Fitting a nanobody to flagellin N-methylase

The starting design is a 112-residue nanobody that sits against helices and adjoining loops of a flagellin N-methylase from Rhodobacterales.

Target sequence: MSIDLTADCSRCAALCCMALAFDKGADFALDKPAGVGCVNLRGDFGCQIHDSRIDAGFSGCLKFDCLGAGQRITQEVFAGVDWRDTPAAIPDIIEAFRILREVHRLHELLGFAADLPLAPAQRDLLHALMEELAPNGGWTADSLNQLPLGRLSSDATSFLGSLKTLAKRGGISGKA

Starting design: EVQLVESGGGLVQAGGSLRLSCVASGITFGIYFMAWYRQPPGNERDWVATIIAEFTYYADSVKGRFTVSRDNAKNTLYLQMNSLEPEDTATYYCWDLRRKIWGQGTLVTVSS

This is the structural model for those sequences.
């Protein structure tokens, strides 16, 4: 049921450095449109200013966490694609990355609720929501594009808002 | 790199109030996923309250008396404790759910 929410940039085609727009200001030293690779990007998808991003005016890069979506989009959904070789795929890669990052965000959010003293019915609902966010067989670009993300987001927040009455402490520490 | 430091504990009479603070350092943006735990003398840590984004949750023993809040401009988590009882005597710890780190604790003693 667990998703690896840890970014592994060594397995990612620098999707955040391409997909995200930069607005020049406190967080980014320059403007960059979405879909354009950052000027600081090396050929191996590394960042040439990685250790000096704050001093170079790119503190915004430290505020973004893809929650492991970058390597999954790169390796699993698009089979190791290099978007520099297939620029026509960039809009599809950006959209899949946006959707999967939101899926991972919802999974993380619901995951924090697992440590609450949930009643059995509440735990069953949590489990069902998290399974919907982590289907067997993983994701394709098509399955991500067809995902009812708005409903899933609403269901997650409604679930969290519904937890007004919880089980007694023993139910959680009982190691369900 | 990230550190949590609690403060605001002390000695208070039953029925009194205290506000605990947990300051997070080494963070470049807000704290959204935090909890308070407490460890009574000679006992295990007990869950007190959790904040997950805009949602707050409380143990039955403190519901209605304790309120968790945050100030993301100051990277500070608060626990407002009202109507304190001697059973609330404990070392109170903040916990960061995402980073899985504990603060060092602040002692609250409630005298009868």
């Amino acid at each position: 049921m667990s998703i690896d929410l840890t970014a592994d940039c060594s397995r990612c085609a620098a999707l955040c450095c391409m997909a995200l727009a930069f607005d020049k200001g406190a967080d980014f030293a320059l403007d960059k449109p979405a879909g354009v690779g950052c000027v600081n990007l090396r050929g191996d998808f590394g960042c040439q200013i990685h250790d000096s991003r704050i001093d170079a005016g790119f503190s915004g890069c430290l505020k973004f966490d893809c929650l492991g979506a970058g390597q999954r989009i790169t390796q699993e959904v698009f089979a190791g694609v290099d978007w520099r070789d297939t620029p026509a795929a960039i809009p599809d890669i950006i959209e899949a990355f946006r959707i999967l990052r939101e899926v991972h965000r919802l999974h993380e959010l619901l995951g924090f609720a697992a440590d609450l003293p949930l009643a059995p019915a509440q735990r069953d609902l949590l489990h069902a929501l998290m399974e919907e966010l982590a289907p067997n067989g993983g994701w394709t670009a098509d399955s991500l594009n067809q995902l009812p993300l708005g409903r899933l987001s609403s269901d997650a927040t409604s679930f969290l808002g519904s937890l007004k009455t919880l089980a007694k402490r023993g139910g959680i520490s009982g190691k369900a | 790199e990230v550190q949590l430091v609690e403060s605001g504990g002390g000695l208070v009479q039953a029925g009194g109030s205290l506000r605990l603070s947990c300051v997070a350092s080494g963070i470049t943006f807000g704290i959204y996923f935090m909890a308070w735990y407490r460890q009574p003398p000679g006992n295990e840590r007990d869950w007190v309250a959790t904040i997950i984004a805009e949602f707050t949750y409380y143990a039955d023993s403190v519901k209605g008396r304790f309120t968790v809040s945050r100030d993301n401009a100051k990277n500070t988590l608060y626990l407002q404790m009202n109507s304190l009882e001697p059973e609330d005597t404990a070392t109170y710890y903040c916990w960061d759910l995402r980073r899985k780190i504990w603060g060092q604790g602040t002692l609250v003693t409630v005298s009868s």

Numbering runs sequentially along each chain, not by an antibody scheme. The binder's Phe33, Ile52, Leu97 and Arg98 gather around target Phe112, and Arg98 also forms a salt bridge with target Glu108. In the binder's CDR2 loop, Phe55 and Tyr57 lie along the target stretch from Thr157 to Leu163. Its framework residue Trp47 covers target Leu116, Pro117 and Leu166, while Phe29 in CDR1 meets target Lys63. All structures and outcomes here are computed, and none has been measured in an experiment.

Is I52E/A53L/F55Q/Y57Q likely to hurt the interaction with the target?

Prediction: Yes, it likely hurts a great deal. The mutant cannot be placed reliably on the target. Binder Ile52, Phe55 and Tyr57 normally cover largely nonpolar surface, including target Phe112, Leu116 and Leu160. Burying a charge and two amides there is probably costly, though no single mutation can be blamed.

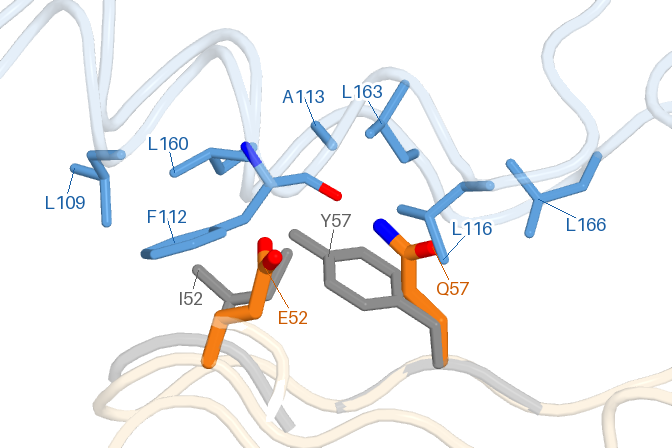
Y57Q and I52E are laid onto the earlier pose near target Phe112, Leu116 and Leu160, with old side chains gray, new ones orange and target residues blue. Throughout, dashed lines are the polar contacts of just the one model drawn; a bond that most other predictions lack is treated as absent in the text.

If we swap in F29W/I52F/F55W/Y57F, does the binder hold onto the target any differently?

Prediction: Yes, it loses some hold. Trp29 adds target Leu62, and Phe52 trades target Ala113 for Leu109 and Leu160. However, Trp55 misses target Gly161, Phe57 lacks the hydroxyl that bonds to the backbone of target Leu160, and binder Arg98 leaves target Phe112. The extra bulk may disturb the fit.

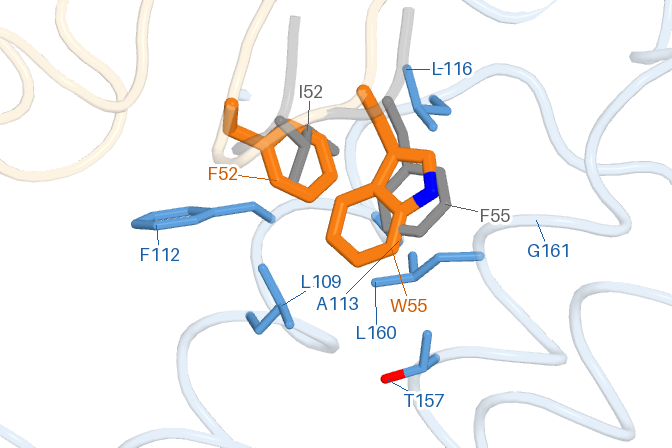
F55W and I52F are shown with target Leu109, Phe112, Thr157 and Leu160.

If R98Y is made, would you call the result a stronger or weaker binder?

Prediction: Much weaker. No dependable binding arrangement emerges. Arginine both rests against target Phe112 and pairs with Glu108. Tyrosine could offer a surface to the ring but has no positive charge, so the lost salt bridge is a plausible cause.

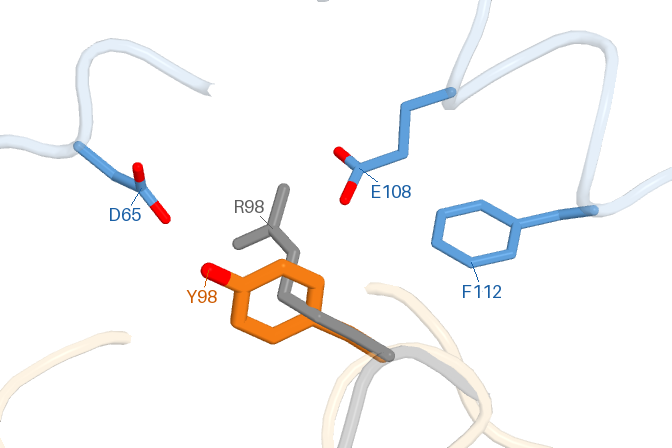
R98Y is laid onto the earlier pose beside target Glu108 and Phe112.

Does F55L make a better binder, a worse binder or an equivalent one?

Prediction: A far worse binder. Its position on the target becomes uncertain. The original ring lies over target Thr157, Leu160 and Gly161. Glycine leaves a flat place on a helix, which a ring probably covers better than a branched leucine does.

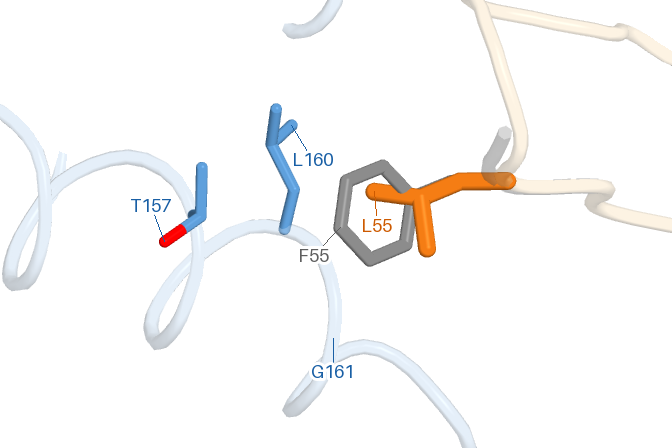
F55L is laid onto the earlier pose beside target Thr157, Leu160 and Gly161.

By your best estimate, does L97M strengthen, weaken or preserve binding?

Prediction: It weakens binding, by this estimate. Methionine keeps the contact with target Phe112 and also reaches Asp115. Elsewhere, binder Thr28 gains target Leu62 and Lys63, and binder Phe29 gains target Phe64. These added contacts do not explain the decline.

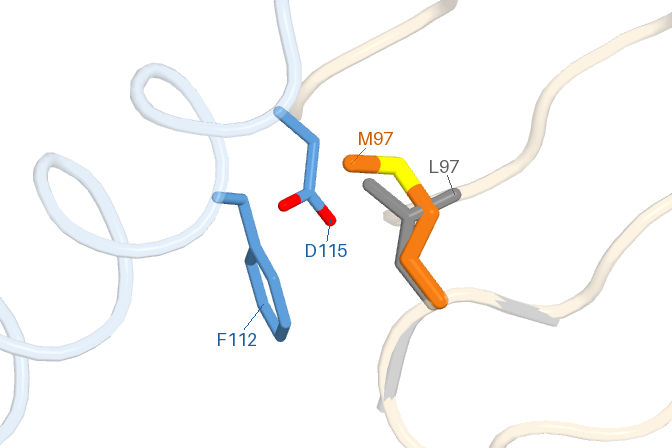
L97M is shown with target Phe112 and Asp115.

Would you expect A53Y/F55S/L97V/R98H to loosen this binder's hold?

Prediction: Yes, it loosens sharply. The mutant has no convincing placement. It gives up the Phe55 ring and the Arg98 charge while shortening Leu97 beside target Phe112, and any of these losses could contribute.

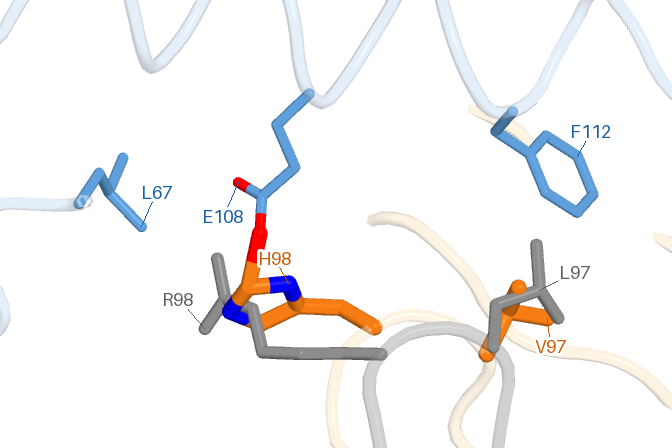
R98H and L97V are shown with target Leu67, Glu108 and Phe112.

Is L97V alone likely to hurt the interaction?

Prediction: Yes, it likely hurts badly. Valine still touches target Phe112, so the contacts offer no clear reason. Since methionine also does worse, leucine's particular length and branching may matter more than hydrophobicity alone.

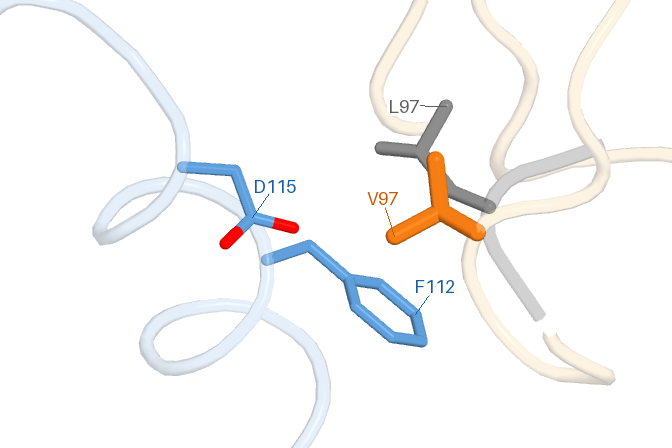
L97V is shown with target Phe112 and Asp115.

With F29E/F33Q/T50Y/I52M swapped in, does the binder hold on any differently?

Prediction: Yes, it loses much of its hold. The new contacts cannot be assigned with confidence. The mutant removes rings that meet target Lys63 and Phe112, enlarges the small Thr50 next to target Leu116, and reshapes position 52. Both lost packing and crowding are possible.

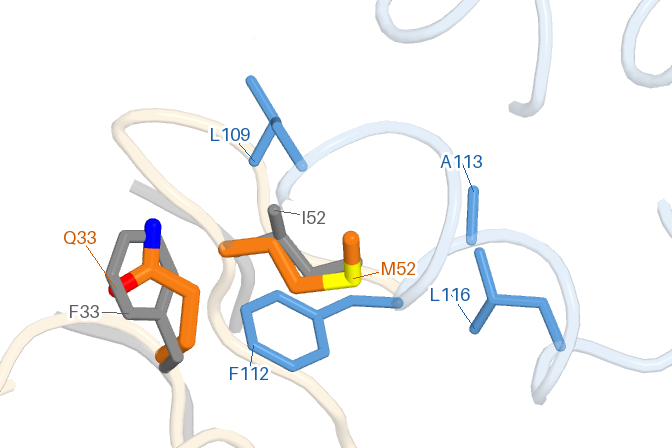
I52M and F33Q are shown with target Leu109, Phe112, Ala113 and Leu116.

Would you call the F29A mutant a stronger or weaker binder?

Prediction: Much weaker. Without the ring that leans on target Lys63, the binder finds no well-defined seat, which suggests that Phe29 helps support CDR1 in this sequence. The starting design is still the best design so far.

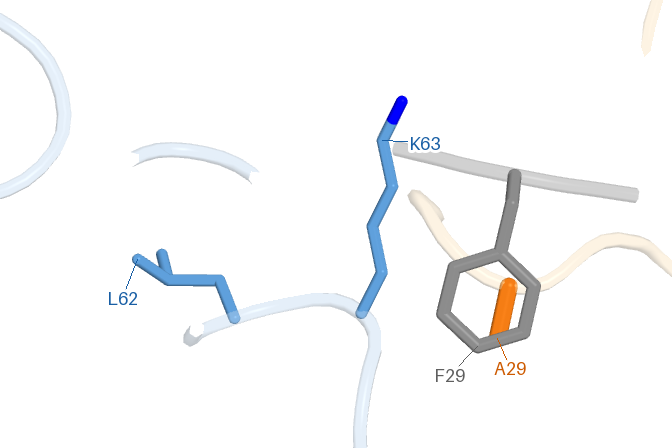
F29A is laid onto the earlier pose near target Leu62 and Lys63.

How would you rate Y57V: better binder, worse binder or equivalent?

Prediction: A better binder. Valine loses the hydrogen bond to target Leu160 but keeps Leu116 and Leu163 and adds Leu166. The binder shifts, so that its Phe33 reaches target Leu109 and its Tyr58 backbone bonds to that of target Lys164, replacing a bond from the binder's own Lys63. A compact side chain among these leucines may allow a fit good enough to offset binder Arg38 approaching the similarly charged target Lys168. Y57V is carried forward in the best design so far.

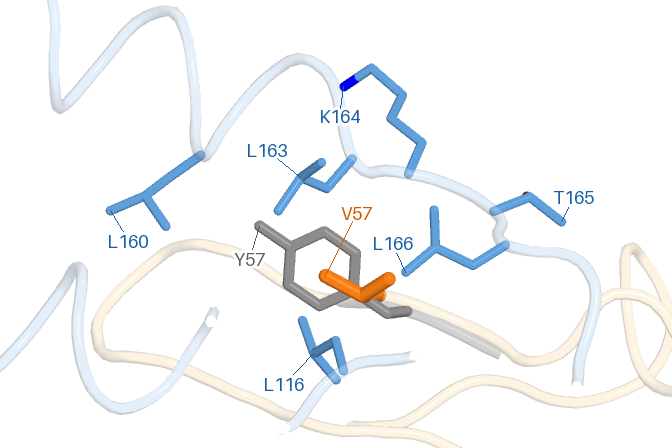
Y57V is shown with target Leu116, Leu160, Leu163, Lys164 and Leu166.

What is your estimate for adding F33H: does it strengthen, weaken or preserve binding?

Prediction: It roughly preserves binding. Histidine lets go of target Leu109 but stays against Phe112, so a smaller, more polar ring appears sufficient here. The mutation is not kept, and Y57V alone remains the best design so far.

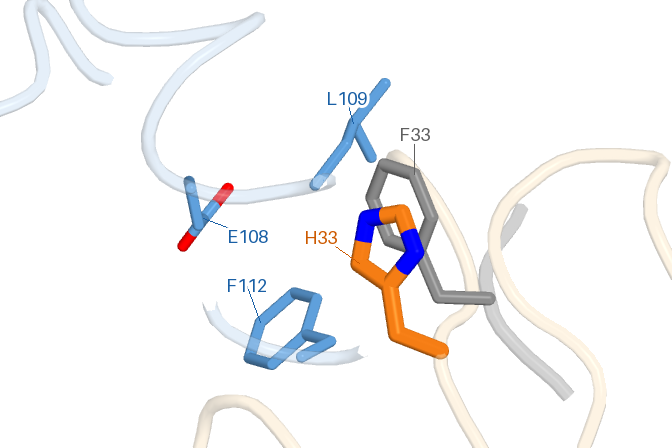
F33H is shown with target Glu108, Leu109 and Phe112.

Would you expect F29A/G30N/F33H/V57Y to loosen the hold?

Prediction: No, it tightens it. Ala29 gives up target Leu62 and Lys63, Asn30 makes no lasting contact, and His33 keeps target Phe112 but not Leu109. The restored Tyr57 regains its bond to target Leu160 and leaves Leu166. As the binder shifts again, its Ile27 meets target Ile54 and its Thr28 meets target Leu62. Binder Arg38 moves away from target Lys168, while binder Tyr58 loses its backbone bonds to target Lys164 and Leu166.

F29A, so damaging alone, is thus acceptable in this company, perhaps because CDR1 now rests on other residues. The mutations are carried forward together as the best design so far.

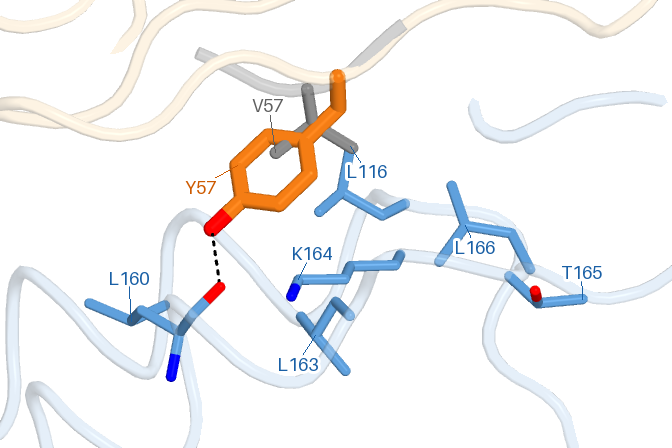
V57Y is shown with target Leu116, Leu160, Leu163 and Leu166.

Is I27F/I52Y/F55M/W95I likely to harm the interaction?

Prediction: Yes, it likely does severe harm. No trustworthy complex results. Larger rings replace the isoleucines that touch target Ile54, Phe112 and Ala113, and position 55 loses its ring. Binder Trp95 has no stable target contact but may support the nanobody's own structure. These effects cannot be separated.

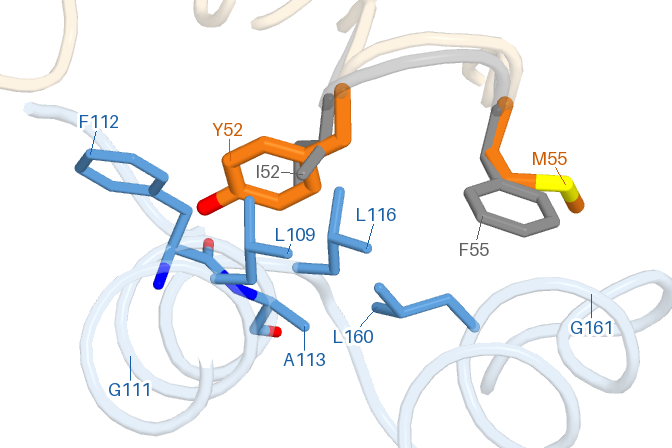
I52Y and F55M are laid onto the earlier pose near target Phe112, Ala113, Leu160 and Gly161.

If we swap in I27W/I52G/F55L/Y57M, does the hold change?

Prediction: Yes, much of it is lost. Where the binder sits is again unclear. Glycine removes the side chain facing target Phe112 and Ala113, and both rings near target Leu160 disappear. Thinner packing across CDR2 is a reasonable explanation, though the bulky Trp27 may also play a part.

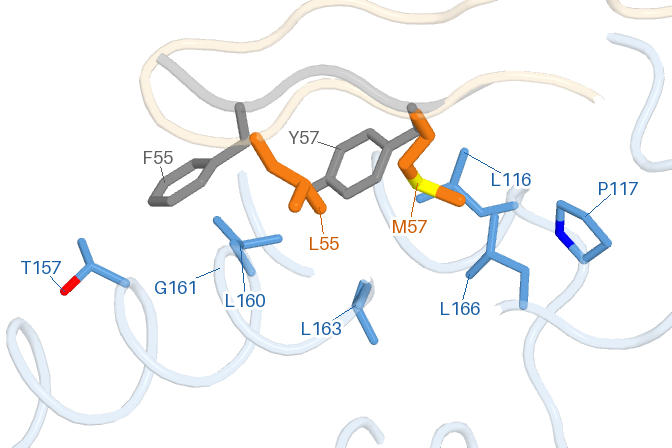
Y57M and F55L are laid onto the earlier pose near target Leu116, Leu160, Gly161 and Leu163.

If H33F is made, is the result a stronger or weaker binder?

Prediction: Much weaker. Restoring phenylalanine beside target Phe112 leaves the binder without a reliable placement. The two residues are about equivalent in the Val57 design, so the need for histidine seems to depend on the surrounding sequence. The contacts do not reveal why.

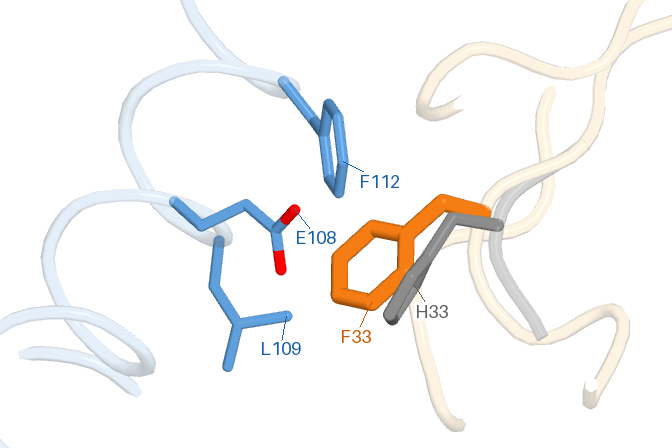
H33F is laid onto the earlier pose beside target Glu108, Leu109 and Phe112.

Made on the best design so far, does F55L give a better, worse or equivalent binder?

Prediction: A worse binder. Leucine stays on target Leu160 and Gly161 but no longer reaches Thr157. The setback is milder than in the starting design, yet it again suggests that phenylalanine spans this helix better.

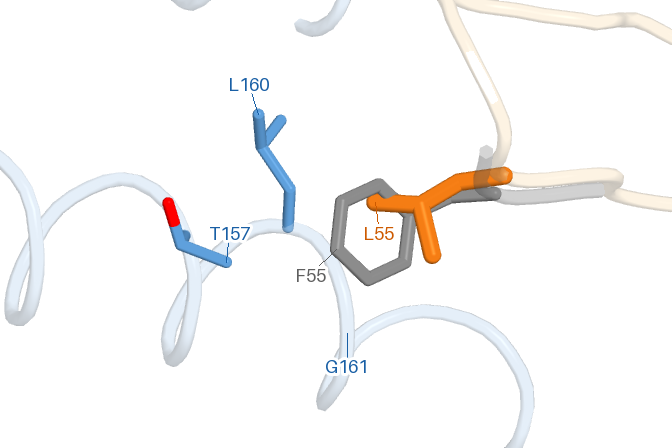
F55L is shown with target Thr157, Leu160 and Gly161.

The best design overall is the starting sequence with F29A/G30N/F33H, position 57 having returned to tyrosine. It is predicted to be far better than the start, and its interface is modelled with confidence.

Final design: EVQLVESGGGLVQAGGSLRLSCVASGITANIYHMAWYRQPPGNERDWVATIIAEFTYYADSVKGRFTVSRDNAKNTLYLQMNSLEPEDTATYYCWDLRRKIWGQGTLVTVSS

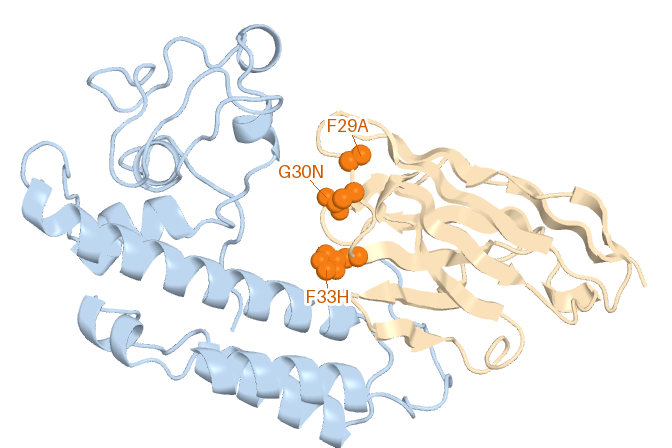
The whole final complex is shown with the target pale blue, the binder pale orange and the side chains changed by F29A/G30N/F33H as orange spheres.

The predictions favor a binder that surrounds target Phe112 with closely fitted side chains: leucine at 97, histidine at 33 in the final context, and arginine at 98, which also pairs with target Glu108. Isoleucine at 52 completes this group, although its replacements are tried only in combination. Phenylalanine at 55 is preferred over the helix carrying target Thr157, Leu160 and Gly161. Position 57 covers target Leu116 and Leu163 with either tyrosine or valine, depending on the rest of the design, while binder Trp47 and Thr50 also meet Leu116. In the favored CDR1, Ile27 and Thr28 make the contacts with target Ile54 and Leu62.

The same predictions argue against making CDR2 broadly polar, enlarging several interface side chains at once, removing the ring at 55 or the charge at 98, and assuming that any hydrophobic residue can stand in for Leu97. They also favor keeping F29A/G30N/F33H as a set, since both designs that pair Ala29 with Phe33 fare very poorly.